Shaping a nanobody against a bacterial BLUF domain protein

An arginine on one of the target's strands marks the edge of this binding site, bringing a positive charge close to a glutamate on the neighbouring helix. The target is a bacterial BLUF domain-containing protein, and the binder is a 114-residue nanobody. The structures and binding effects described here are all computed predictions, with none measured.

Target sequence: MNPVTIIYASSAVTRMTDHQLADILRVSVKNNQRDNITGILVYKEGNFMQVLEGDEDMVGKTHAKILADPRHKGVITLIRKPIKNRVFNTWAMGFKNADKLSIDEKKHCSDFLDRPLTDDKYVKDPSIAIRLLLTFNNSIR

Starting nanobody: QVQLVESGGGLVQAGGSLRLSCAASGSIEGAYLAGWYRQAPGKQRELVAAINSFGYIVYADSVKGRFTLSRDNAKNTVYLQMNSLKPEDTAVYYCNVKSSREYWGQGTQVTVSS

Backbone model:
Amino acid sequence: MNPVTIIYASSAVTRMTDHQLADILRVSVKNNQRDNITGILVYKEGNFMQVLEGDEDMVGKTHAKILADPRHKGVITLIRKPIKNRVFNTWAMGFKNADKLSIDEKKHCSDFLDRPLTDDKYVKDPSIAIRLLLTFNNSIR
Amino acid sequence: QVQLVESGGGLVQAGGSLRLSCAASGSIEGAYLAGWYRQAPGKQRELVAAINSFGYIVYADSVKGRFTLSRDNAKNTVYLQMNSLKPEDTAVYYCNVKSSREYWGQGTQVTVSS
């Protein structure tokens, strides 16, 4: 087993309803539990950012399946690297809708609310994407 | 200006084989995914097989073990070897390449008779 982390951003083809997001999450949790993959998914204003961690082969195949999903486009891989220990290991797929933050959450997440999840800053400095994902990971109950 | 040209479709008996090819007419630099989708009458277009830029391949469960995807980067061509074909594989097969732009072929009909 060679653990890896993959972080990517993408755009939904159409804005997502709560029902559509719940369906995505339900399927993702089921598949990730089967494949021993963990991570979180963040949605904001029609854009996704996701981290997946697990065995290199399983994560790579899951990533290819995600890339093929017609519900999003414009996928940009921000990070793909081997890891010793998982960081995002609490859920098979944790979820945060950043369009529906409480007032307190908005204060803690303010650094990430001004720009789309697909903003060029995450390409230029992927550590910002890690910080975003850690912040939202800690806010998932 | 970039076009995807599919070939290799046709009529085949159940249990038979076909090899689909998809050649790009121009550069597809920056592609992060290449593969095949299919659409049967009255159904939604579904993924058949795709390869990402890291070389990982995904197959639909319905074709695992029977279909093999391959890519020749020098020729800008993606192949789908389809073995042990079943009537339920009957569909229009579309080549798809995803990059900053998304490209689709016009489709090639595959018909599997019983």

Numbering runs sequentially along each chain, without an antibody scheme. At the start, the nanobody's Y32 and L33 in CDR1 meet the target around L67, while N52, F54, Y56 and V58 in CDR2 cover the helix and reach the arginine, R80. Framework residues Y37 and L47 touch the target's A68. Each design mutates the running best, initially this starting nanobody, and is compared with it.

Design 1. Y56R replaces a CDR2 tyrosine that hydrogen bonds to the target's E56 and R80 and lies over its G60. Predicted binding is much weaker, and the mutation is dropped. No reliable bound structure emerges. Arginine may fit poorly because it gives up the flat ring and brings a positive charge near R80.

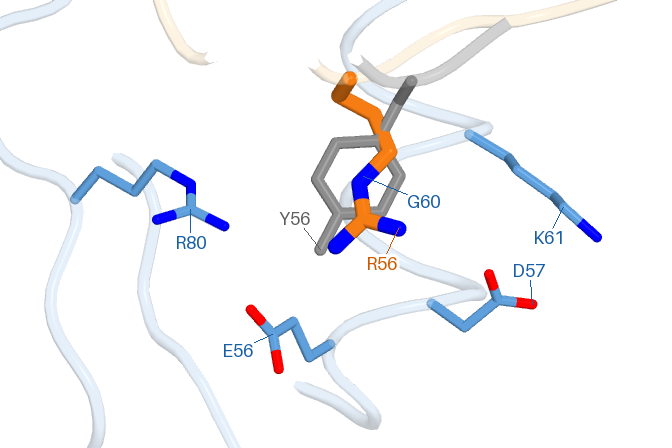
Y56R beside target E56, G60 and R80, with the old side chain gray, the new one orange and target residues blue. Here and below, any dashes link polar atoms that lie close in one sampled model; the text follows the consensus of the predictions, so the two can differ.

Design 2. Y32W enlarges a CDR1 ring that rests against the target's L67 and V75 and hydrogen bonds to its backbone at G74 and V75. This is expected to be a much weaker binder. Its placement on the target is uncertain, but tryptophan lacks the hydroxyl and may be too bulky beside the strand.

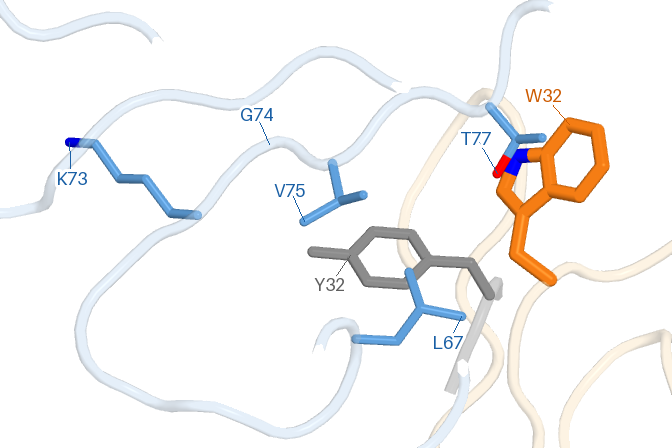
Y32W with target L67, G74 and V75.

Design 3. Y56F/K98G removes the hydroxyl from the tyrosine bonded to target E56 and R80, along with a CDR3 lysine that only grazes target L67 and A68. The pair is predicted to bind worse, so the starting nanobody stays. There is no dependable complex to inspect. Lost hydrogen bonds or a floppier CDR3 could be responsible, and the two cannot be separated.

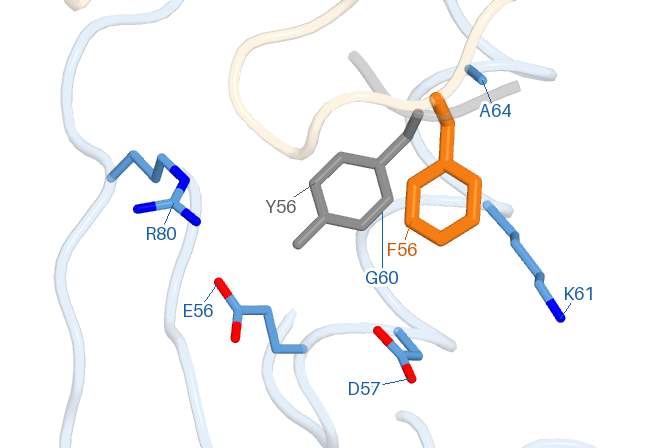
Y56F with target E56, G60 and R80.

Design 4. S100R puts a long, positive side chain in place of a CDR3 serine with no stable target contact. Predicted binding is stronger, making this the running best. The arginine finds no lasting partner either, although the binder's Y32 now also leans on target G74. The contacts offer little explanation for the gain.

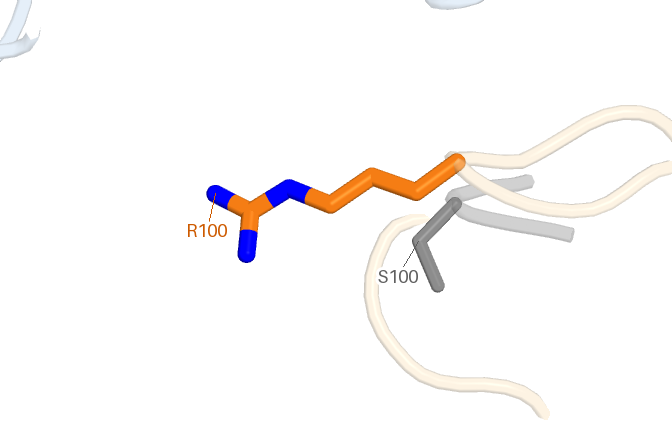
S100R, with no target residue close enough to draw.

Design 5. E102S removes a negative charge from CDR3, where the glutamate has no consistent contact with the target. The result is predicted to bind far worse, and E102 stays. The nanobody no longer settles into a credible pose, which the old contacts do not explain.

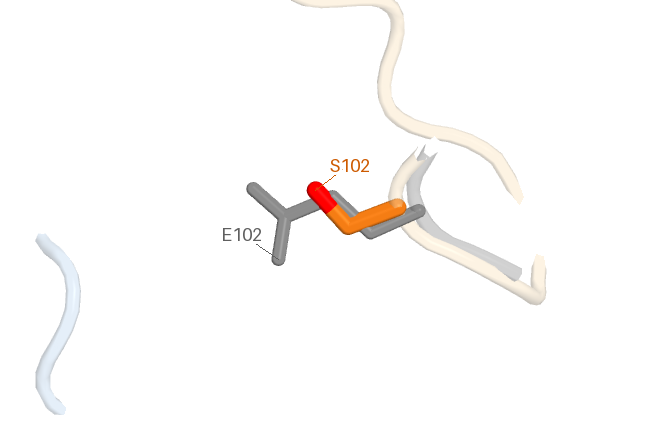
E102S, with no target residue near enough to show.

Design 6. Y32E/R101T changes the tyrosine lying against target L67, G74 and V75, and a CDR3 arginine with no regular partner. Predicted binding is much stronger, and both mutations enter the running best. E32 lies along the target's V75, I76 and T77, hydrogen bonding to both the backbone and side chain of T77, while T101 stays out of steady contact. CDR2 adjusts too: N52 bonds to the target's G60 backbone, Y56 bonds to its D57, and F54 trades its T77 for I6. A carboxylate plausibly suits the strand's hydrogen bond donors, but neither mutation is tested alone, so the credit belongs to the pair.

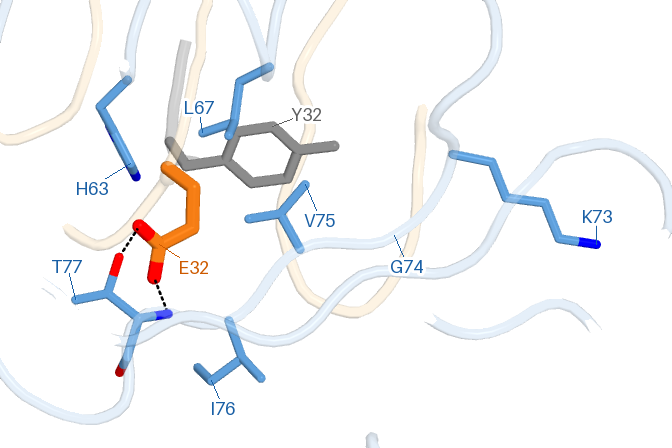
Y32E with target L67, V75, I76 and T77.

Design 7. E102D shortens the CDR3 glutamate, which in the running best now rests against target K73. Predicted binding is about the same, so E102 is retained. Aspartate only brushes the target's K73 and G74. The binder's K98 loses three hydrogen bonds to the target backbone, while L33, F54 and Y56 gain packing contacts that may compensate. Set beside the serine result, this suggests that the charge matters more than the length.

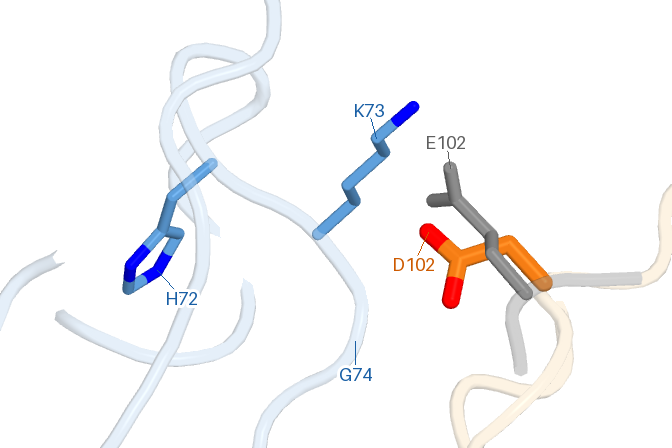
E102D with target H72, K73 and G74.

Design 8. F54G strips away the CDR2 ring nestled among the target's I6, H63 and R80. This is expected to be a weaker binder, and it is set aside. Glycine keeps only a faint contact with R80, and the binder's K98 again loses its backbone bonds. The likely cost is an unfilled space between helix and strands.

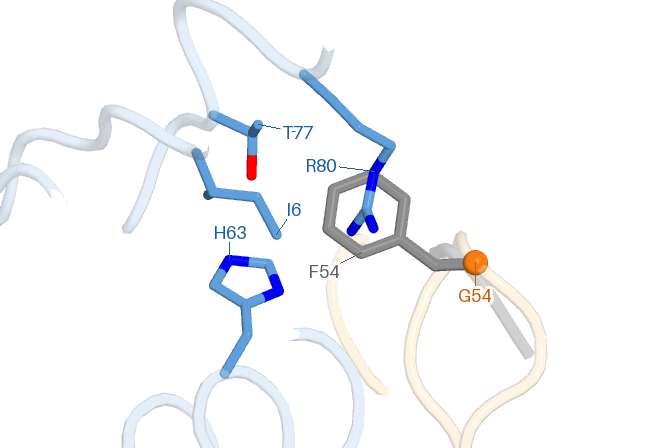
F54G with target I6, H63, T77 and R80.

Design 9. K98H replaces the lysine that, in the running best, hydrogen bonds to the target backbone at L67, D69 and H72. Predicted binding is far weaker, with no trustworthy pose. A lysine's charged tip suits the carbonyl oxygens at the end of a helix, and the shorter, mostly neutral histidine probably cannot stand in for it. Since design 7 loses these bonds at no net cost, they may not be the whole reason.

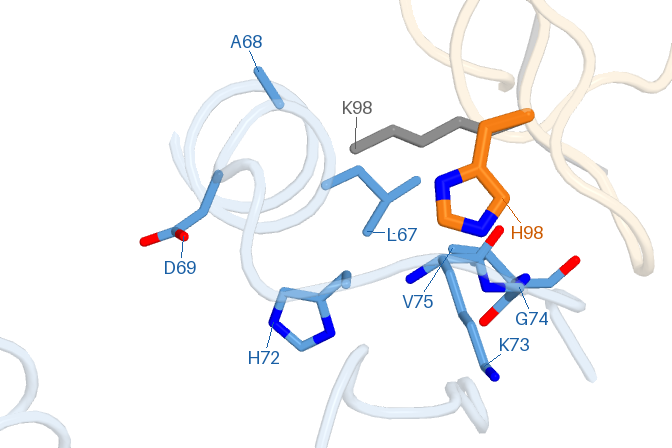
K98H laid onto the earlier design's pose, with target L67, D69 and H72.

Design 10. E32F/S99V swaps the glutamate bonded to target T77 and a CDR3 serine whose backbone pairs with that of target V75. The design is predicted to bind much worse, and neither mutation is kept. No convincing complex forms in the model. Phenylalanine cannot make the glutamate's side-chain hydrogen bonds, and a branched valine might crowd the loop, but either could be at fault.

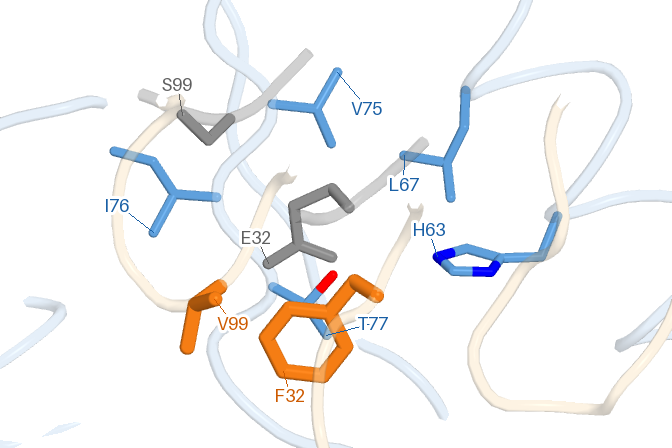
E32F/S99V with target V75, I76 and T77.

Design 11. N52A trims a CDR2 asparagine that hydrogen bonds to the target's H63 and G60 backbone and sits against its A64. A much weaker binder is expected, so N52 remains. Alanine makes only glancing contact with target A64 and L67. The binder's E32 shifts from target V75 to L67, and F54 moves from target I6 to T77. The small amide appears to hold CDR2 in register on the helix.

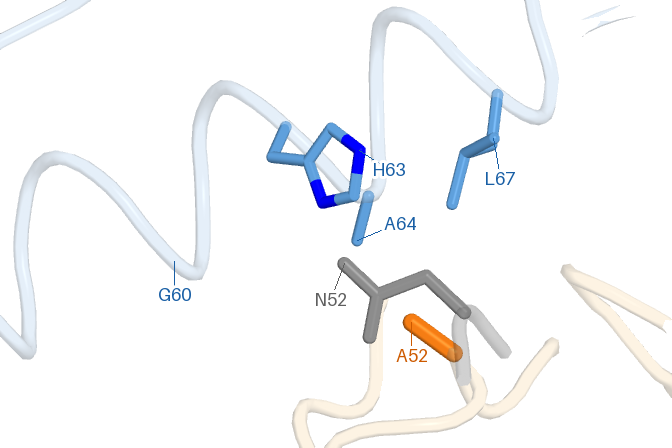
N52A with target G60, H63, A64 and L67.

Design 12. E32I changes only the glutamate that runs along target V75 to T77. Predicted binding is much weaker. Isoleucine touches the target's L67 and V75, but the T77 hydrogen bonds disappear, as do the backbone bonds from the binder's K98. This isolates the value of E32 in the running best, and suggests that nonpolar packing cannot replace its polar grip on the strand.

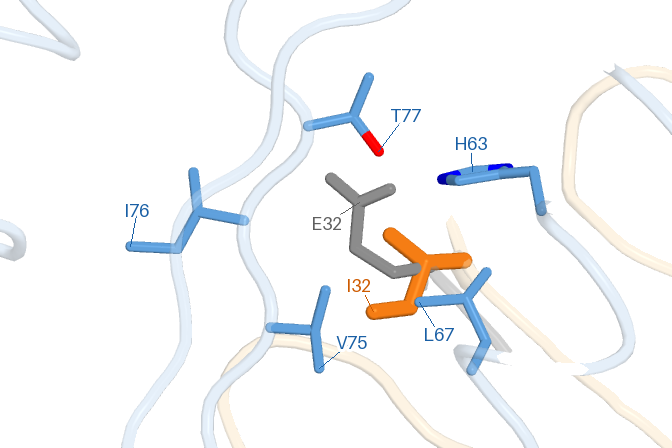
E32I with target L67, V75 and T77.

Design 13. R100K exchanges one positive residue for another. The arginine now pairs backbone to backbone with target V75, lies against its I76 and forms a salt bridge with its D120. Predicted binding is essentially unchanged, and R100 stays. Lysine keeps the backbone bond and salt bridge, so the lost I76 contact seems to matter little.

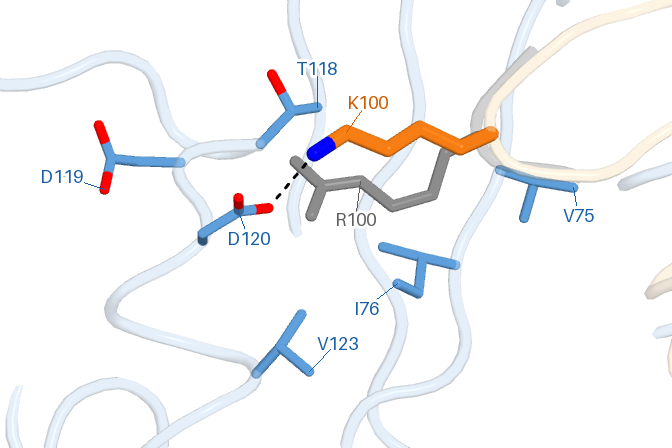
R100K with target V75, I76 and D120.

Design 14. F54R introduces a charge in place of the ring that touches target I6, H63 and R80. It is predicted to bind far worse. The arginine forms a salt bridge with target E56, but also presses against the like-charged R80. The binder's N52 loses its bond to target H63, and E32 slips off target V75 and I76. Repulsion and lost ring packing probably outweigh the new ion pair.

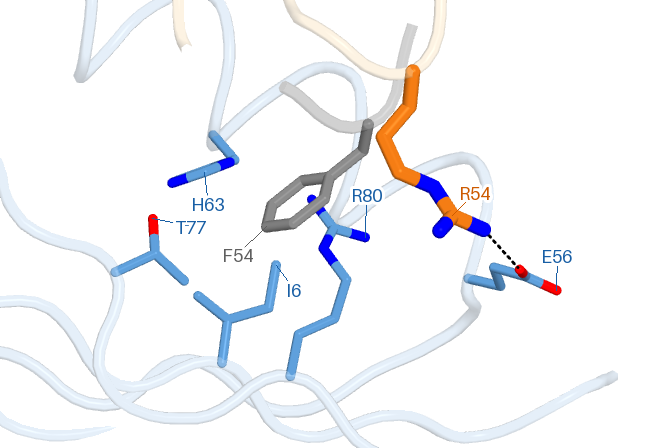
F54R with target I6, E56, H63 and R80.

Design 15. R100M removes the charge that pairs with target D120, at the residue also touching target V75 and I76. This is expected to bind about as well as the running best, which stands. Methionine preserves the V75 backbone bond and I76 contact, and the binder's F54 picks up target T77. The salt bridge looks dispensable.

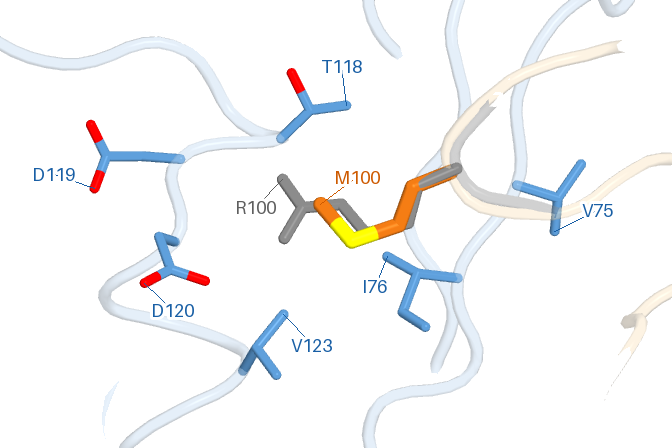
R100M with target V75, I76 and D120.

Design 16. R100N puts a short amide where the arginine reaches target V75, I76 and D120. Predicted binding holds level, and the mutation is not carried forward. Asparagine retains only the I76 contact. With lysine, methionine and asparagine all tolerated, no single interaction at this position appears essential.

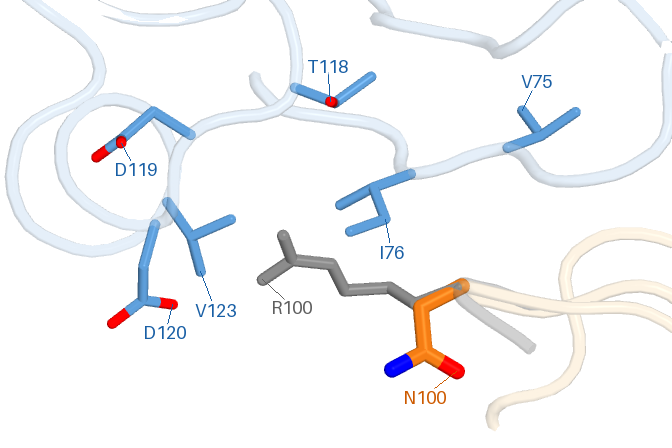
R100N with target V75, I76 and D120.

Design 17. S53K lengthens a CDR2 serine that has no persistent target contact. The design is expected to be a stronger binder and becomes the running best. Lysine just skims target T77, which the neighbouring F54 now also touches. The loop may sit a little more snugly, but the same F54 contact appears in designs 7 and 15 without a gain, so the cause is unclear.

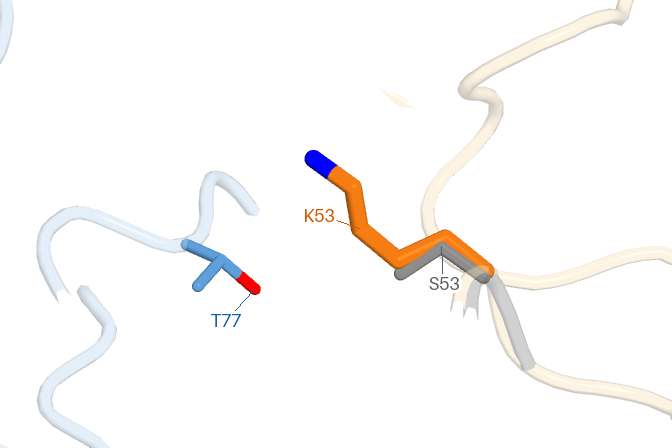
S53K with target T77.

The best design overall is design 17, carrying Y32E/S53K/S100R/R101T. Its modelled interface is confident, and it is predicted to bind much better than the starting nanobody.

Final nanobody: QVQLVESGGGLVQAGGSLRLSCAASGSIEGAELAGWYRQAPGKQRELVAAINKFGYIVYADSVKGRFTLSRDNAKNTVYLQMNSLKPEDTAVYYCNVKSRTEYWGQGTQVTVSS

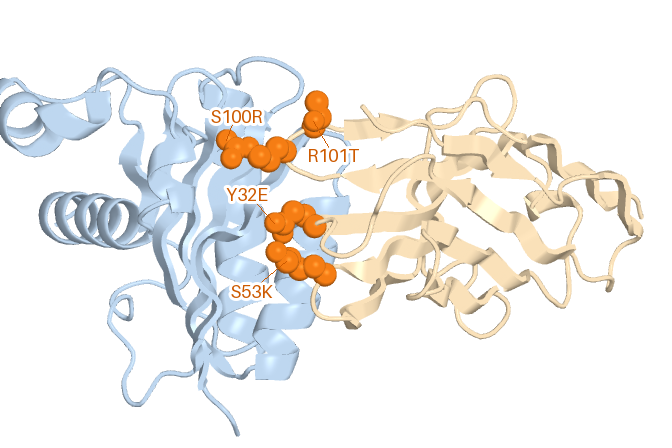
The final complex, with the target pale blue, the binder pale orange and side chains that differ from the start as orange spheres.

So what does this target want? The predictions favor a binder that grips the helix and the adjacent strand together. On the strand, they favor glutamate at binder position 32, hydrogen bonded to target T77, with the CDR3 backbone pairing to target V75 and K73. On the helix, they favor the small amide of N52 bonded to target G60 and H63, the ring of F54 among target I6, H63, T77 and R80, and a tyrosine at 56, which ends up bonded to target D57. The binder's K98 supplies a long, positive side chain for the backbone at the helix end. Its L33, Y37, L47 and V58 also touch the helix, though none is tested by mutation.

Around that core, the predictions favor lysine over serine at binder position 53 and an acidic residue at 102. Position 100 accepts several side chains, and T101 is supported only alongside E32. The changes to avoid are tryptophan or isoleucine at 32, arginine at 54 or 56 near the target's R80, histidine at 98, serine at 102, and cutting back the side chains at 52 or 54.